# Reading the interface between a minibinder and SixA

The target is SixA from Prolixibacter, a phosphohistidine phosphatase. Its binding site is built mostly from loops and helices, with a nonpolar patch of proline and isoleucines bordered by acidic side chains and a cluster of arginines and histidines.

Target sequence: MKLVVLVRHGKAEHTNDPKPDYRRNLTTRGEADATRIAEEIKPMLPQPLHLISSPANRAKQTATFFASVLDYPEDAIQEEEDLYDGLTTTEFLEMLAKTPEESDCILVFGHNPAQTILADRMLNHFDRILPTSGAVAIRFGVQSWAEIEPRSGELAFYKYPKMFR

Starting minibinder, 73 residues: SEEELRRAIIRRIEQIAKDTEEYQEYLRLFVKLLEGLEYEKLQAIWRFLEGQPDPLDRREFRRLAREVYDEFS

Computed backbone of the complex, before any changes:
Amino acid sequence: MKLVVLVRHGKAEHTNDPKPDYRRNLTTRGEADATRIAEEIKPMLPQPLHLISSPANRAKQTATFFASVLDYPEDAIQEEEDLYDGLTTTEFLEMLAKTPEESDCILVFGHNPAQTILADRMLNHFDRILPTSGAVAIRFGVQSWAEIEPRSGELAFYKYPKMFR
Amino acid sequence: SEEELRRAIIRRIEQIAKDTEEYQEYLRLFVKLLEGLEYEKLQAIWRFLEGQPDPLDRREFRRLAREVYDEFS
Repeated sequence: MKLVVLVRHGKAEHTNDPKPDYRRNLTTRGEADATRIAEEIKPMLPQPLHLISSPANRAKQTATFFASVLDYPEDAIQEEEDLYDGLTTTEFLEMLAKTPEESDCILVFGHNPAQTILADRMLNHFDRILPTSGAVAIRFGVQSWAEIEPRSGELAFYKYPKMFR
Repeated sequence: SEEELRRAIIRRIEQIAKDTEEYQEYLRLFVKLLEGLEYEKLQAIWRFLEGQPDPLDRREFRRLAREVYDEFS
């Protein structure tokens, strides 16, 4: 069994700042939401974990708050450049196939709409738009990451900040 | 009307995203996003999209879609 958790980065600064988009940081609310969602999902995650993130600051920071809660080394968080603009289904499957086989759970920190589209394609249907810090977990009854196919996943859980406010 | 503006936005996205199956999945999500937005946000999205070059290649379109979701949702 393998679990794929798609996470949209937490709430971030507005884009009218002069800094480049990839440098925008989480807000204080974004930090709190990321921590809360990580706490809520922690008992449901099979070990060992693998964390992979878009290089954008807001995604890396979200992954760092998750890592802290999940007792995962921050320096082990993998960066994937192509998560920034978003992966196609084929590119996503290729990324999953490279996940360490000893890991039973991958957390993927990225952006909408690509994260929502991937959830929909892996589950056959996902009738939500992921909010910031939203986490959707998809279970696959396979023994290897390379065996994962589109539309073959089952929803394990879906958690988002407004559920807990 | 809001309905006319939503349709105009969708048509504009189609012009920008010319000819990819990938854009069809994005289009469905844009329709869903627009259904939940107030008129003022629809106007802001329209102005943003009106200024975009067209067509964009696949990577440029994915970047644009991310920008719309980041800014207007």

Every structure here is predicted, and every change in binding is a model's assessment of those structures, with nothing measured.

At the start, two binder helices face SixA. On helix 2, Y26 and L29 cover the patch around target P113 and I117, while E25, R28 and K32 form salt bridges with target R121, D120 and D127, respectively. On helix 4, R59, R62, R63 and R66 meet the acidic region around target D85, A65 and Y69 lie against target P113, and D70 pairs with target R24 and R58.

Each trial makes one or more swaps in the incumbent, the best binder so far. Residues on the other chain are always marked as the target's.

## The two contact helices and their scaffold

What does E25Y+K32D+A65F+Y69L, spread over helices 2 and 4, do?

Prediction: Computed binding goes down sharply. The variant cannot be placed reliably on SixA, so its contacts are unknown. It removes the charge that pairs with target R121 and puts an acid where lysine meets target D127. Either could hurt, but the four swaps cannot be separated.

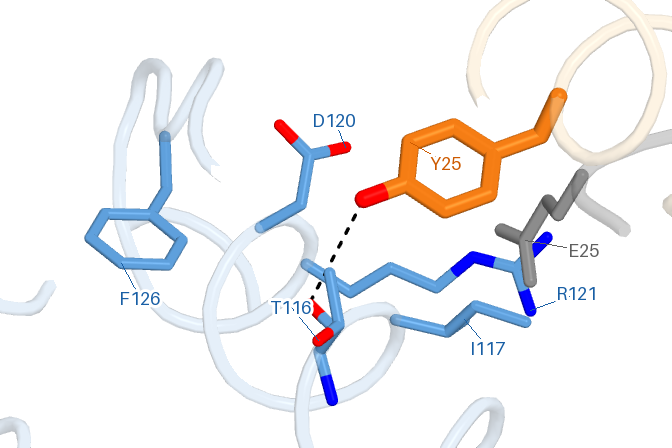
E25Y near target I117, D120 and R121, with the old side chain gray, the new one orange and target residues blue. Here and below, any dashes link polar atoms that lie close in one sampled model; the text counts only contacts that most of the models share.

How about W46A, in helix 3?

Prediction: The swap is predicted to be harmless, though it brings no gain and is not kept. Neither tryptophan nor alanine makes lasting contact with SixA, which may be why so large a ring is dispensable.

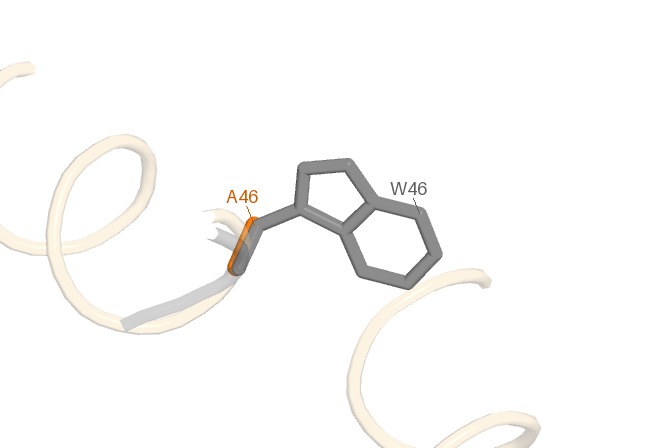
W46A, with no target residue near enough to draw.

What happens when R63E reverses a charge on helix 4?

Prediction: It scores below the incumbent. Arginine rests against target D85, and glutamate brings a negative charge next to that acid, making repulsion a likely cause. Binder R59 also loses its salt bridge to target D82.

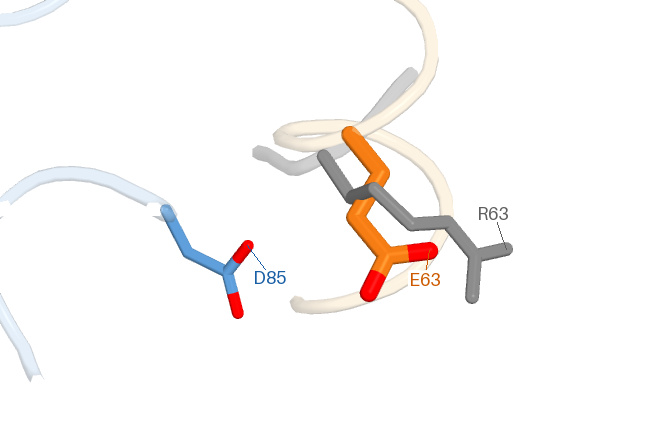
R63E beside target D85.

How does R28K+L29H+L33N+R62Y, mostly on helix 2, fare?

Prediction: The calculation strongly disfavors it and finds no dependable bound arrangement. In the incumbent, L29 lies on target T116 and I117, and L33 grazes target I129, so polar replacements may suit this largely greasy surface poorly. The arginines that pair with target D120 and E91 change too, leaving the cause open.

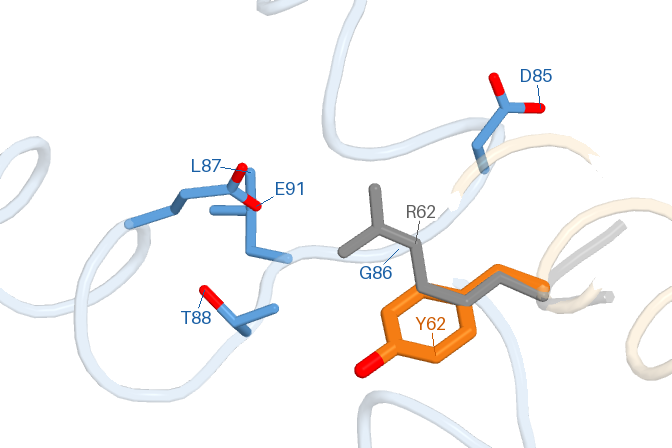
R62Y near target D85, G86 and E91.

## Helix 4 and the target's loops

What follows from R66L alone?

Prediction: The swap is expected to reduce affinity. Leucine preserves the packing against target Y84 and H111, but it cannot reproduce arginine's salt bridges to target D21 and D85 or its hydrogen bond to the backbone of target Y84. Packing alone seems to supply only part of what this position offers.

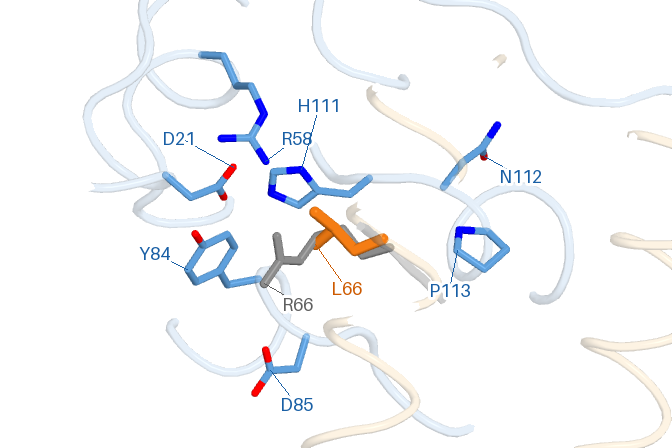
R66L among target D21, Y84, D85 and H111.

And A65M+Y69S, which enlarges one side chain and shrinks another a turn away?

Prediction: Computed binding holds about level, and the incumbent stays. Methionine touches target P113, as alanine does. Serine gives up tyrosine's contact with target P113 and I129 but remains against target N112, while its backbone hydrogen-bonds to target R8. Binder L29 now reaches target P113 and I129, perhaps compensating for the missing ring.

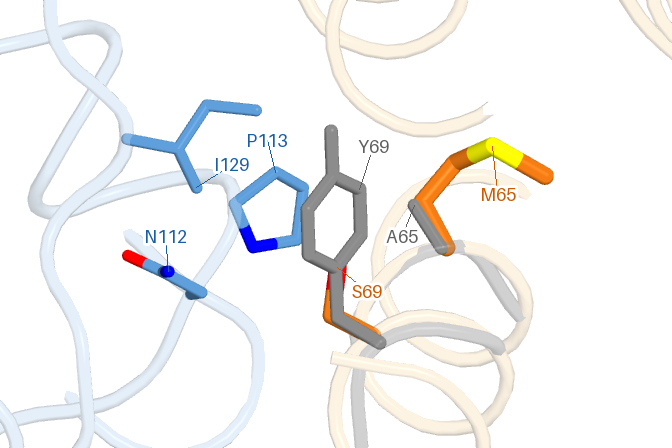
Y69S and A65M beside target N112, P113 and I129.

## Around the nonpolar patch and away from it

Where does Y26L+K32R, on helix 2, land?

Prediction: It scores below the incumbent. Leucine still touches target P113 and I117. Arginine keeps the hydrogen bond to the backbone of target D127 and spreads along target R128 and I129, but lysine's salt bridge to target D127 is gone, as is that between binder R59 and target D82. The cost could lie in charge pairing or in the smaller side chain at 26.

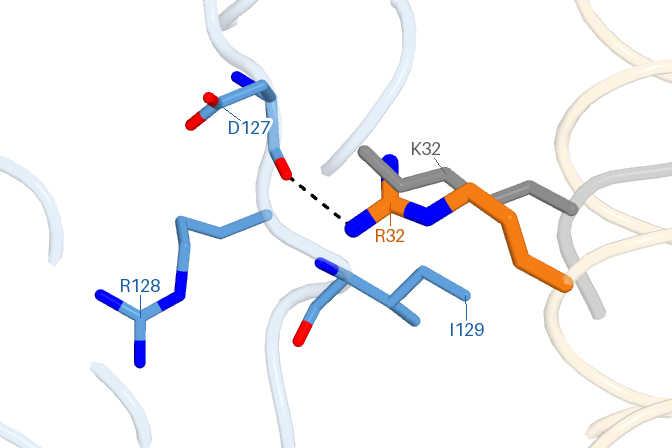
K32R alongside target D127, R128 and I129.

What about I13V, which trims one carbon from a side chain in helix 1?

Prediction: Computed binding goes up, and I13V joins the incumbent. Neither residue has a stable contact with SixA. Elsewhere, binder L29 trades target I117 for target P113 and I129, and binder L33 settles against target I129. A shift in how the helices sit together is plausible, but no direct contact explains the gain.

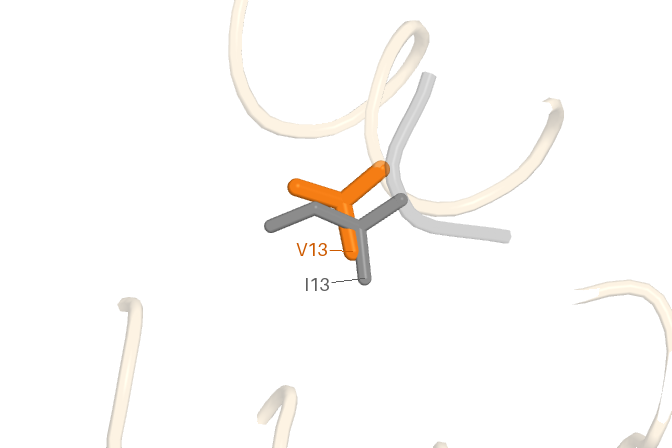
I13V, with no target residue close enough to show.

How do the conservative swaps R28K+Y69F, one on each contact helix, compare?

Prediction: The pair is expected to enhance affinity and is carried forward. In the incumbent, R28 no longer holds on to the target, whereas lysine forms a salt bridge with target D120. Phenylalanine retains tyrosine's contacts with target N112, P113 and I129 and the backbone bond to target R8, suggesting that the hydroxyl is unnecessary. Binder E21 and E22 also gain contacts with target T88 and T89. Neither swap can take sole credit.

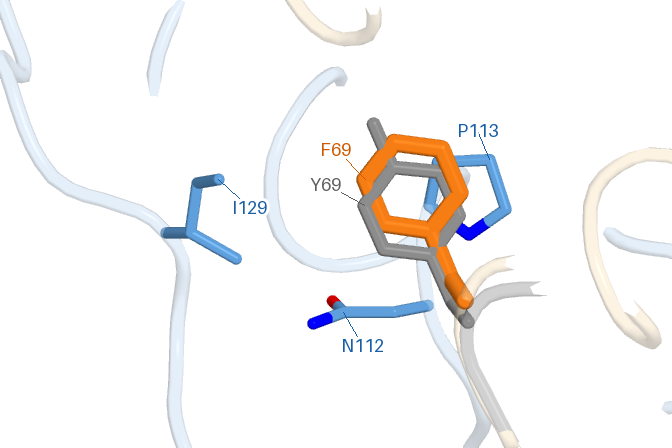
Y69F against target N112, P113 and I129.

What comes of K32Y+R63S+R66S+S73T, running from helix 2 to the tail?

Prediction: It scores far below the incumbent. Tyrosine lies along target R128 and I129 without lysine's salt bridge to target D127. The serines surrender the pairing with target D85, and S66 also leaves target Y84 and H111, bonding instead to the backbone of target N112. T73 keeps a hydrogen bond to target R8. Stripping positive side chains from an acidic surface is a likely cause, in line with R66L.

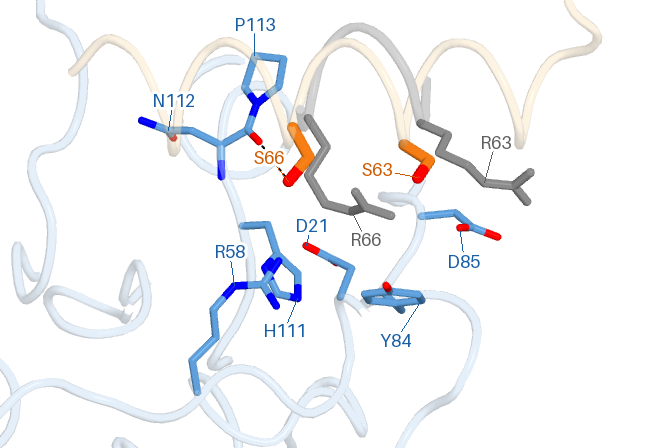
R66S and R63S near target D21, Y84, D85 and N112.

What if helix 2 takes Y23L+E25S+L29A+K32L?

Prediction: The set is predicted to be helpful, and all four swaps enter the incumbent. S25 stays on target I117, shedding both glutamate's salt bridge to target R121 and its closeness to the like-charged target D120. A29 touches target I117 in place of target P113, T116 and I129. L32 keeps lysine's packing on target D127 and I129 without the charge, and position 23 remains off the interface. Smaller side chains may let the helix sit more comfortably, though no swap is tested alone.

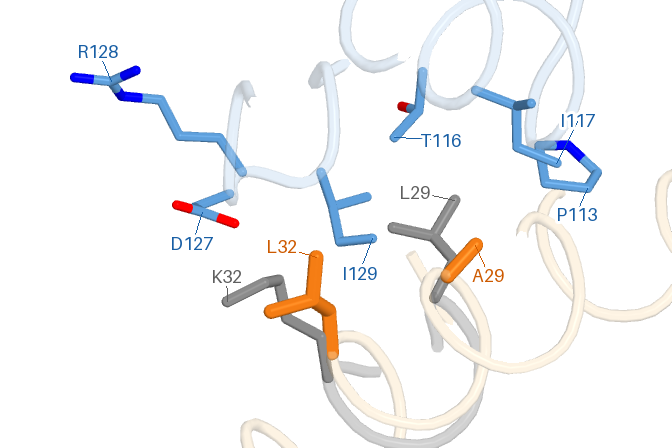
L29A and K32L near target P113, I117, D127 and I129.

What is the effect of Y26D+F69L, which replaces a ring on each contact helix?

Prediction: Computed binding falls steeply, and no trustworthy complex emerges. In the incumbent both rings meet target P113, with Y26 also on target I117 and F69 on target N112. Burying aspartate against nonpolar side chains is probably costly, since the charge must give up its water. Leucine at 69 may contribute as well, having also appeared in the first trial.

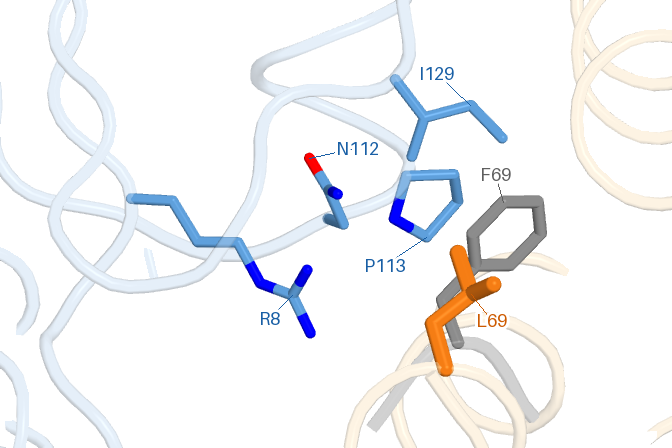
F69L near target R8, N112, P113 and I129.

How does the calculation treat Y26F+K28T+A29K+L33A, all along helix 2?

Prediction: It is heavily disfavored. F26 keeps target P113 but loses target I117, and T28 abandons the salt bridges to target D120 and D127. K29 picks up target D120 and lies across target T116 and I129, while position 33 stays marginal. Binder E21 and E22 lose contacts at target T88 and T89, so the long lysine may be displacing the helix despite its new salt bridge.

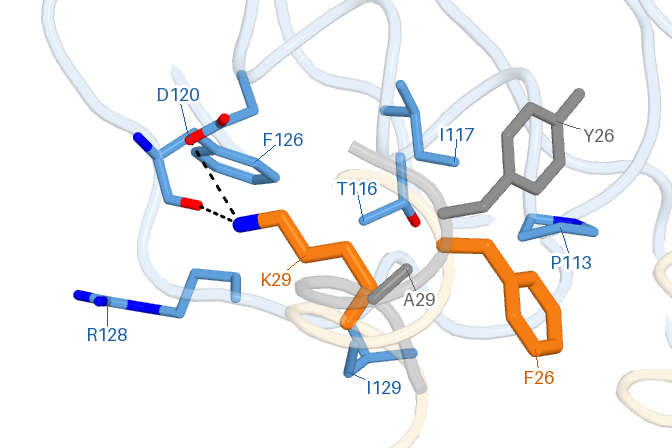
A29K and Y26F among target P113, I117, D120 and F126.

## The charged borders and their neighbors

What does S25Y+R63F+D70G+E71D, mostly on helix 4, bring?

Prediction: It is expected to reduce affinity greatly, and its position on SixA is uncertain. The swaps remove the charges that link D70 to target R24 and R58, and R63 to target D85. Glycine may also loosen the helix, and tyrosine may crowd target I117. E71 only brushes target T15, making that swap a less obvious suspect.

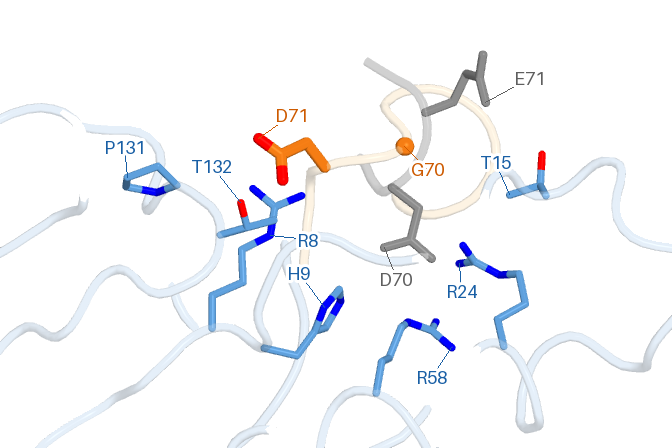
D70G and E71D, laid onto the earlier design's pose, near target H9, T15, R24 and R58.

And if helix 4 exchanges two arginines through R59L+R66E?

Prediction: The pair is predicted to be harmful. Position 59 hardly meets SixA in either form. E66 gains a salt bridge to target R58, but it sits near the acidic target D21 and loses target Y84 and D85. Binder D70 meanwhile loses its own bridge to target R58, so the new pairing appears merely to replace an existing one.

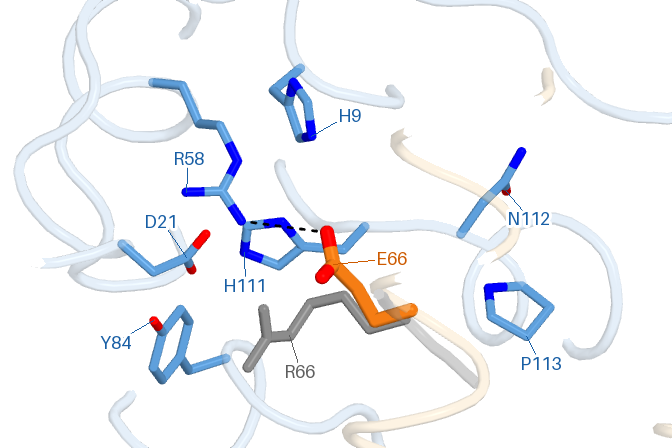
R66E among target D21, R58, Y84 and H111.

Where does L32R+R62A+R63K+V68I, across both contact helices, stand?

Prediction: It scores about even with the incumbent and is not adopted. R32 adds a salt bridge and a hydrogen bond to target D127. A62 loses the links to target G86 and E91, K63 scarcely reaches target D85, and position 68 stays clear of SixA. Gains and losses may cancel, or these contacts may simply be worth little.

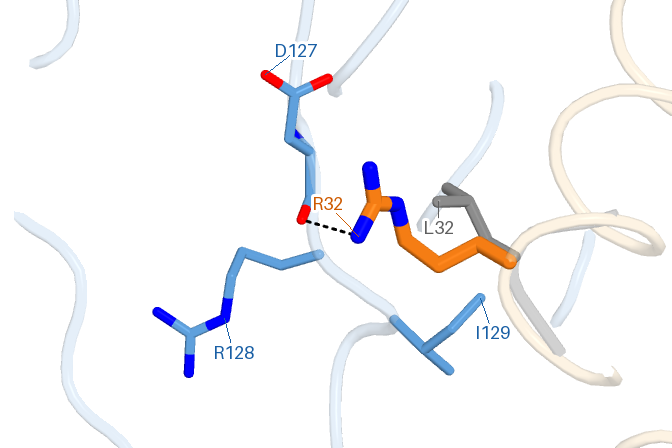
L32R beside target D127, R128 and I129.

What about Y26H+E71W, with a new ring on each contact helix?

Prediction: Computed binding is essentially unchanged, so the incumbent remains. Histidine holds target I117 but lets go of target P113. Tryptophan lies against target H14 and T15, a loop that glutamate only skims, and this added surface might offset a loss at 26.

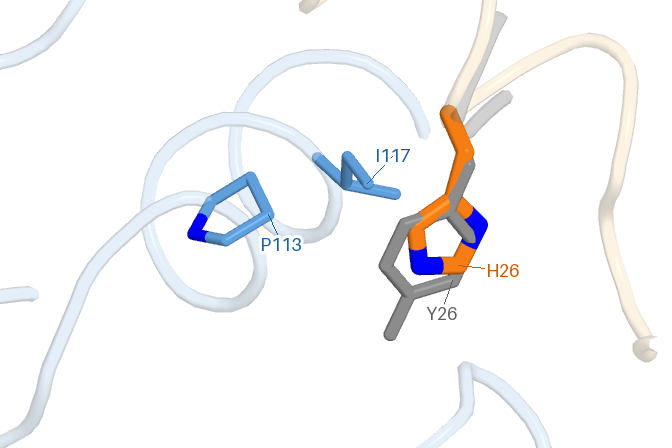
Y26H next to target P113 and I117.

How does K28R+A29L+L33A+S73N, which restores two starting residues on helix 2, turn out?

Prediction: Computed binding goes down. R28 keeps the salt bridges to target D120 and D127, L29 extends over target P113, T116 and I117, and position 33 remains peripheral. N73 hydrogen-bonds to target R8 and N112 but lacks serine's backbone bond. Packing is lost between binder E22 and target T88, and between binder L32 and target D127. These mixed changes do not clearly explain the drop.

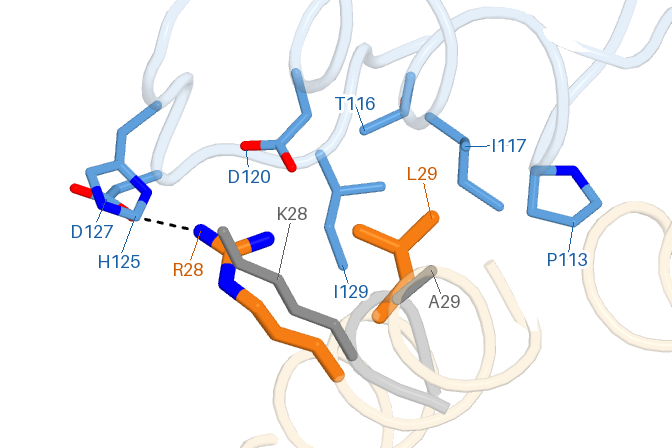
A29L and K28R near target P113, I117, D120 and D127.

What does R62V do by itself on helix 4?

Prediction: It is predicted to be harmless, without displacing the incumbent. Valine gives up the salt bridge to target E91 and the hydrogen bond to the backbone of target G86, but binder R58 takes over both, which probably cushions the loss. Binder R63 and R66 also lose their salt bridges, suggesting that the value of R66 goes beyond charge pairing.

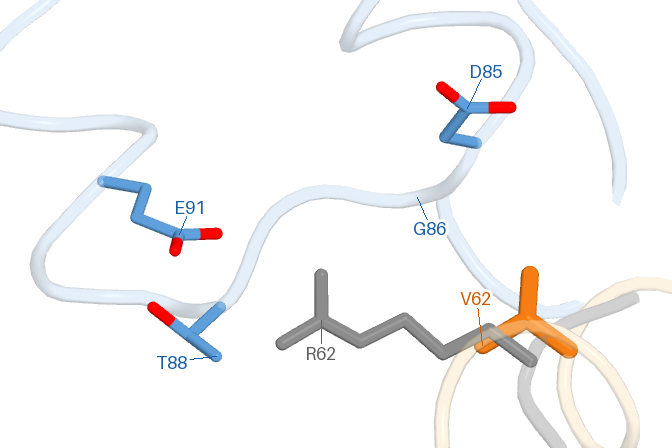
R62V near target D85, G86, T88 and E91.

## The interface as a whole

The best design carries I13V+Y23L+E25S+R28K+L29A+K32L+Y69F. It scores far above the start in computed binding, and its interface is predicted with confidence.

Final sequence: SEEELRRAIIRRVEQIAKDTEELQSYLKAFVLLLEGLEYEKLQAIWRFLEGQPDPLDRREFRRLAREVFDEFS

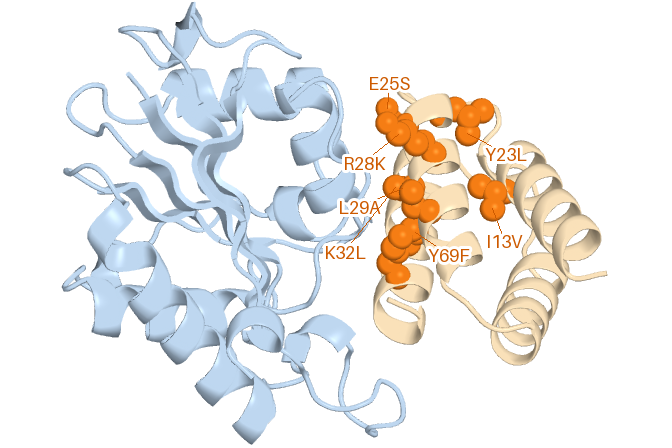
The final complex, with SixA pale blue, the binder pale orange and side chains that differ from the start as orange spheres.

Over the nonpolar patch of target P113, I117 and I129, the predictions favor aromatic rings at binder positions 26 and 69, small residues at 25 and 29, and leucine at 32, with K28 reaching target D120 and D127. These preferences come from grouped swaps, and some combinations tolerate H26, R32 or S69. Away from the interface, valine is favored over isoleucine at 13.

On helix 4, the clearest predicted preference is for arginine at 66, which combines packing on target Y84 and H111 with polar bonds. D70 complements target R24 and R58, while E22 and S73 add hydrogen bonds to target T89 and R8, although none of these three is tested alone. Position 62 is forgiving.

The predictions argue against acids at binder positions 63 and 66, which face target D85 and D21. With less certainty, they also argue against an acid at 26 or 32, a large polar side chain at 29, and glycine at 70.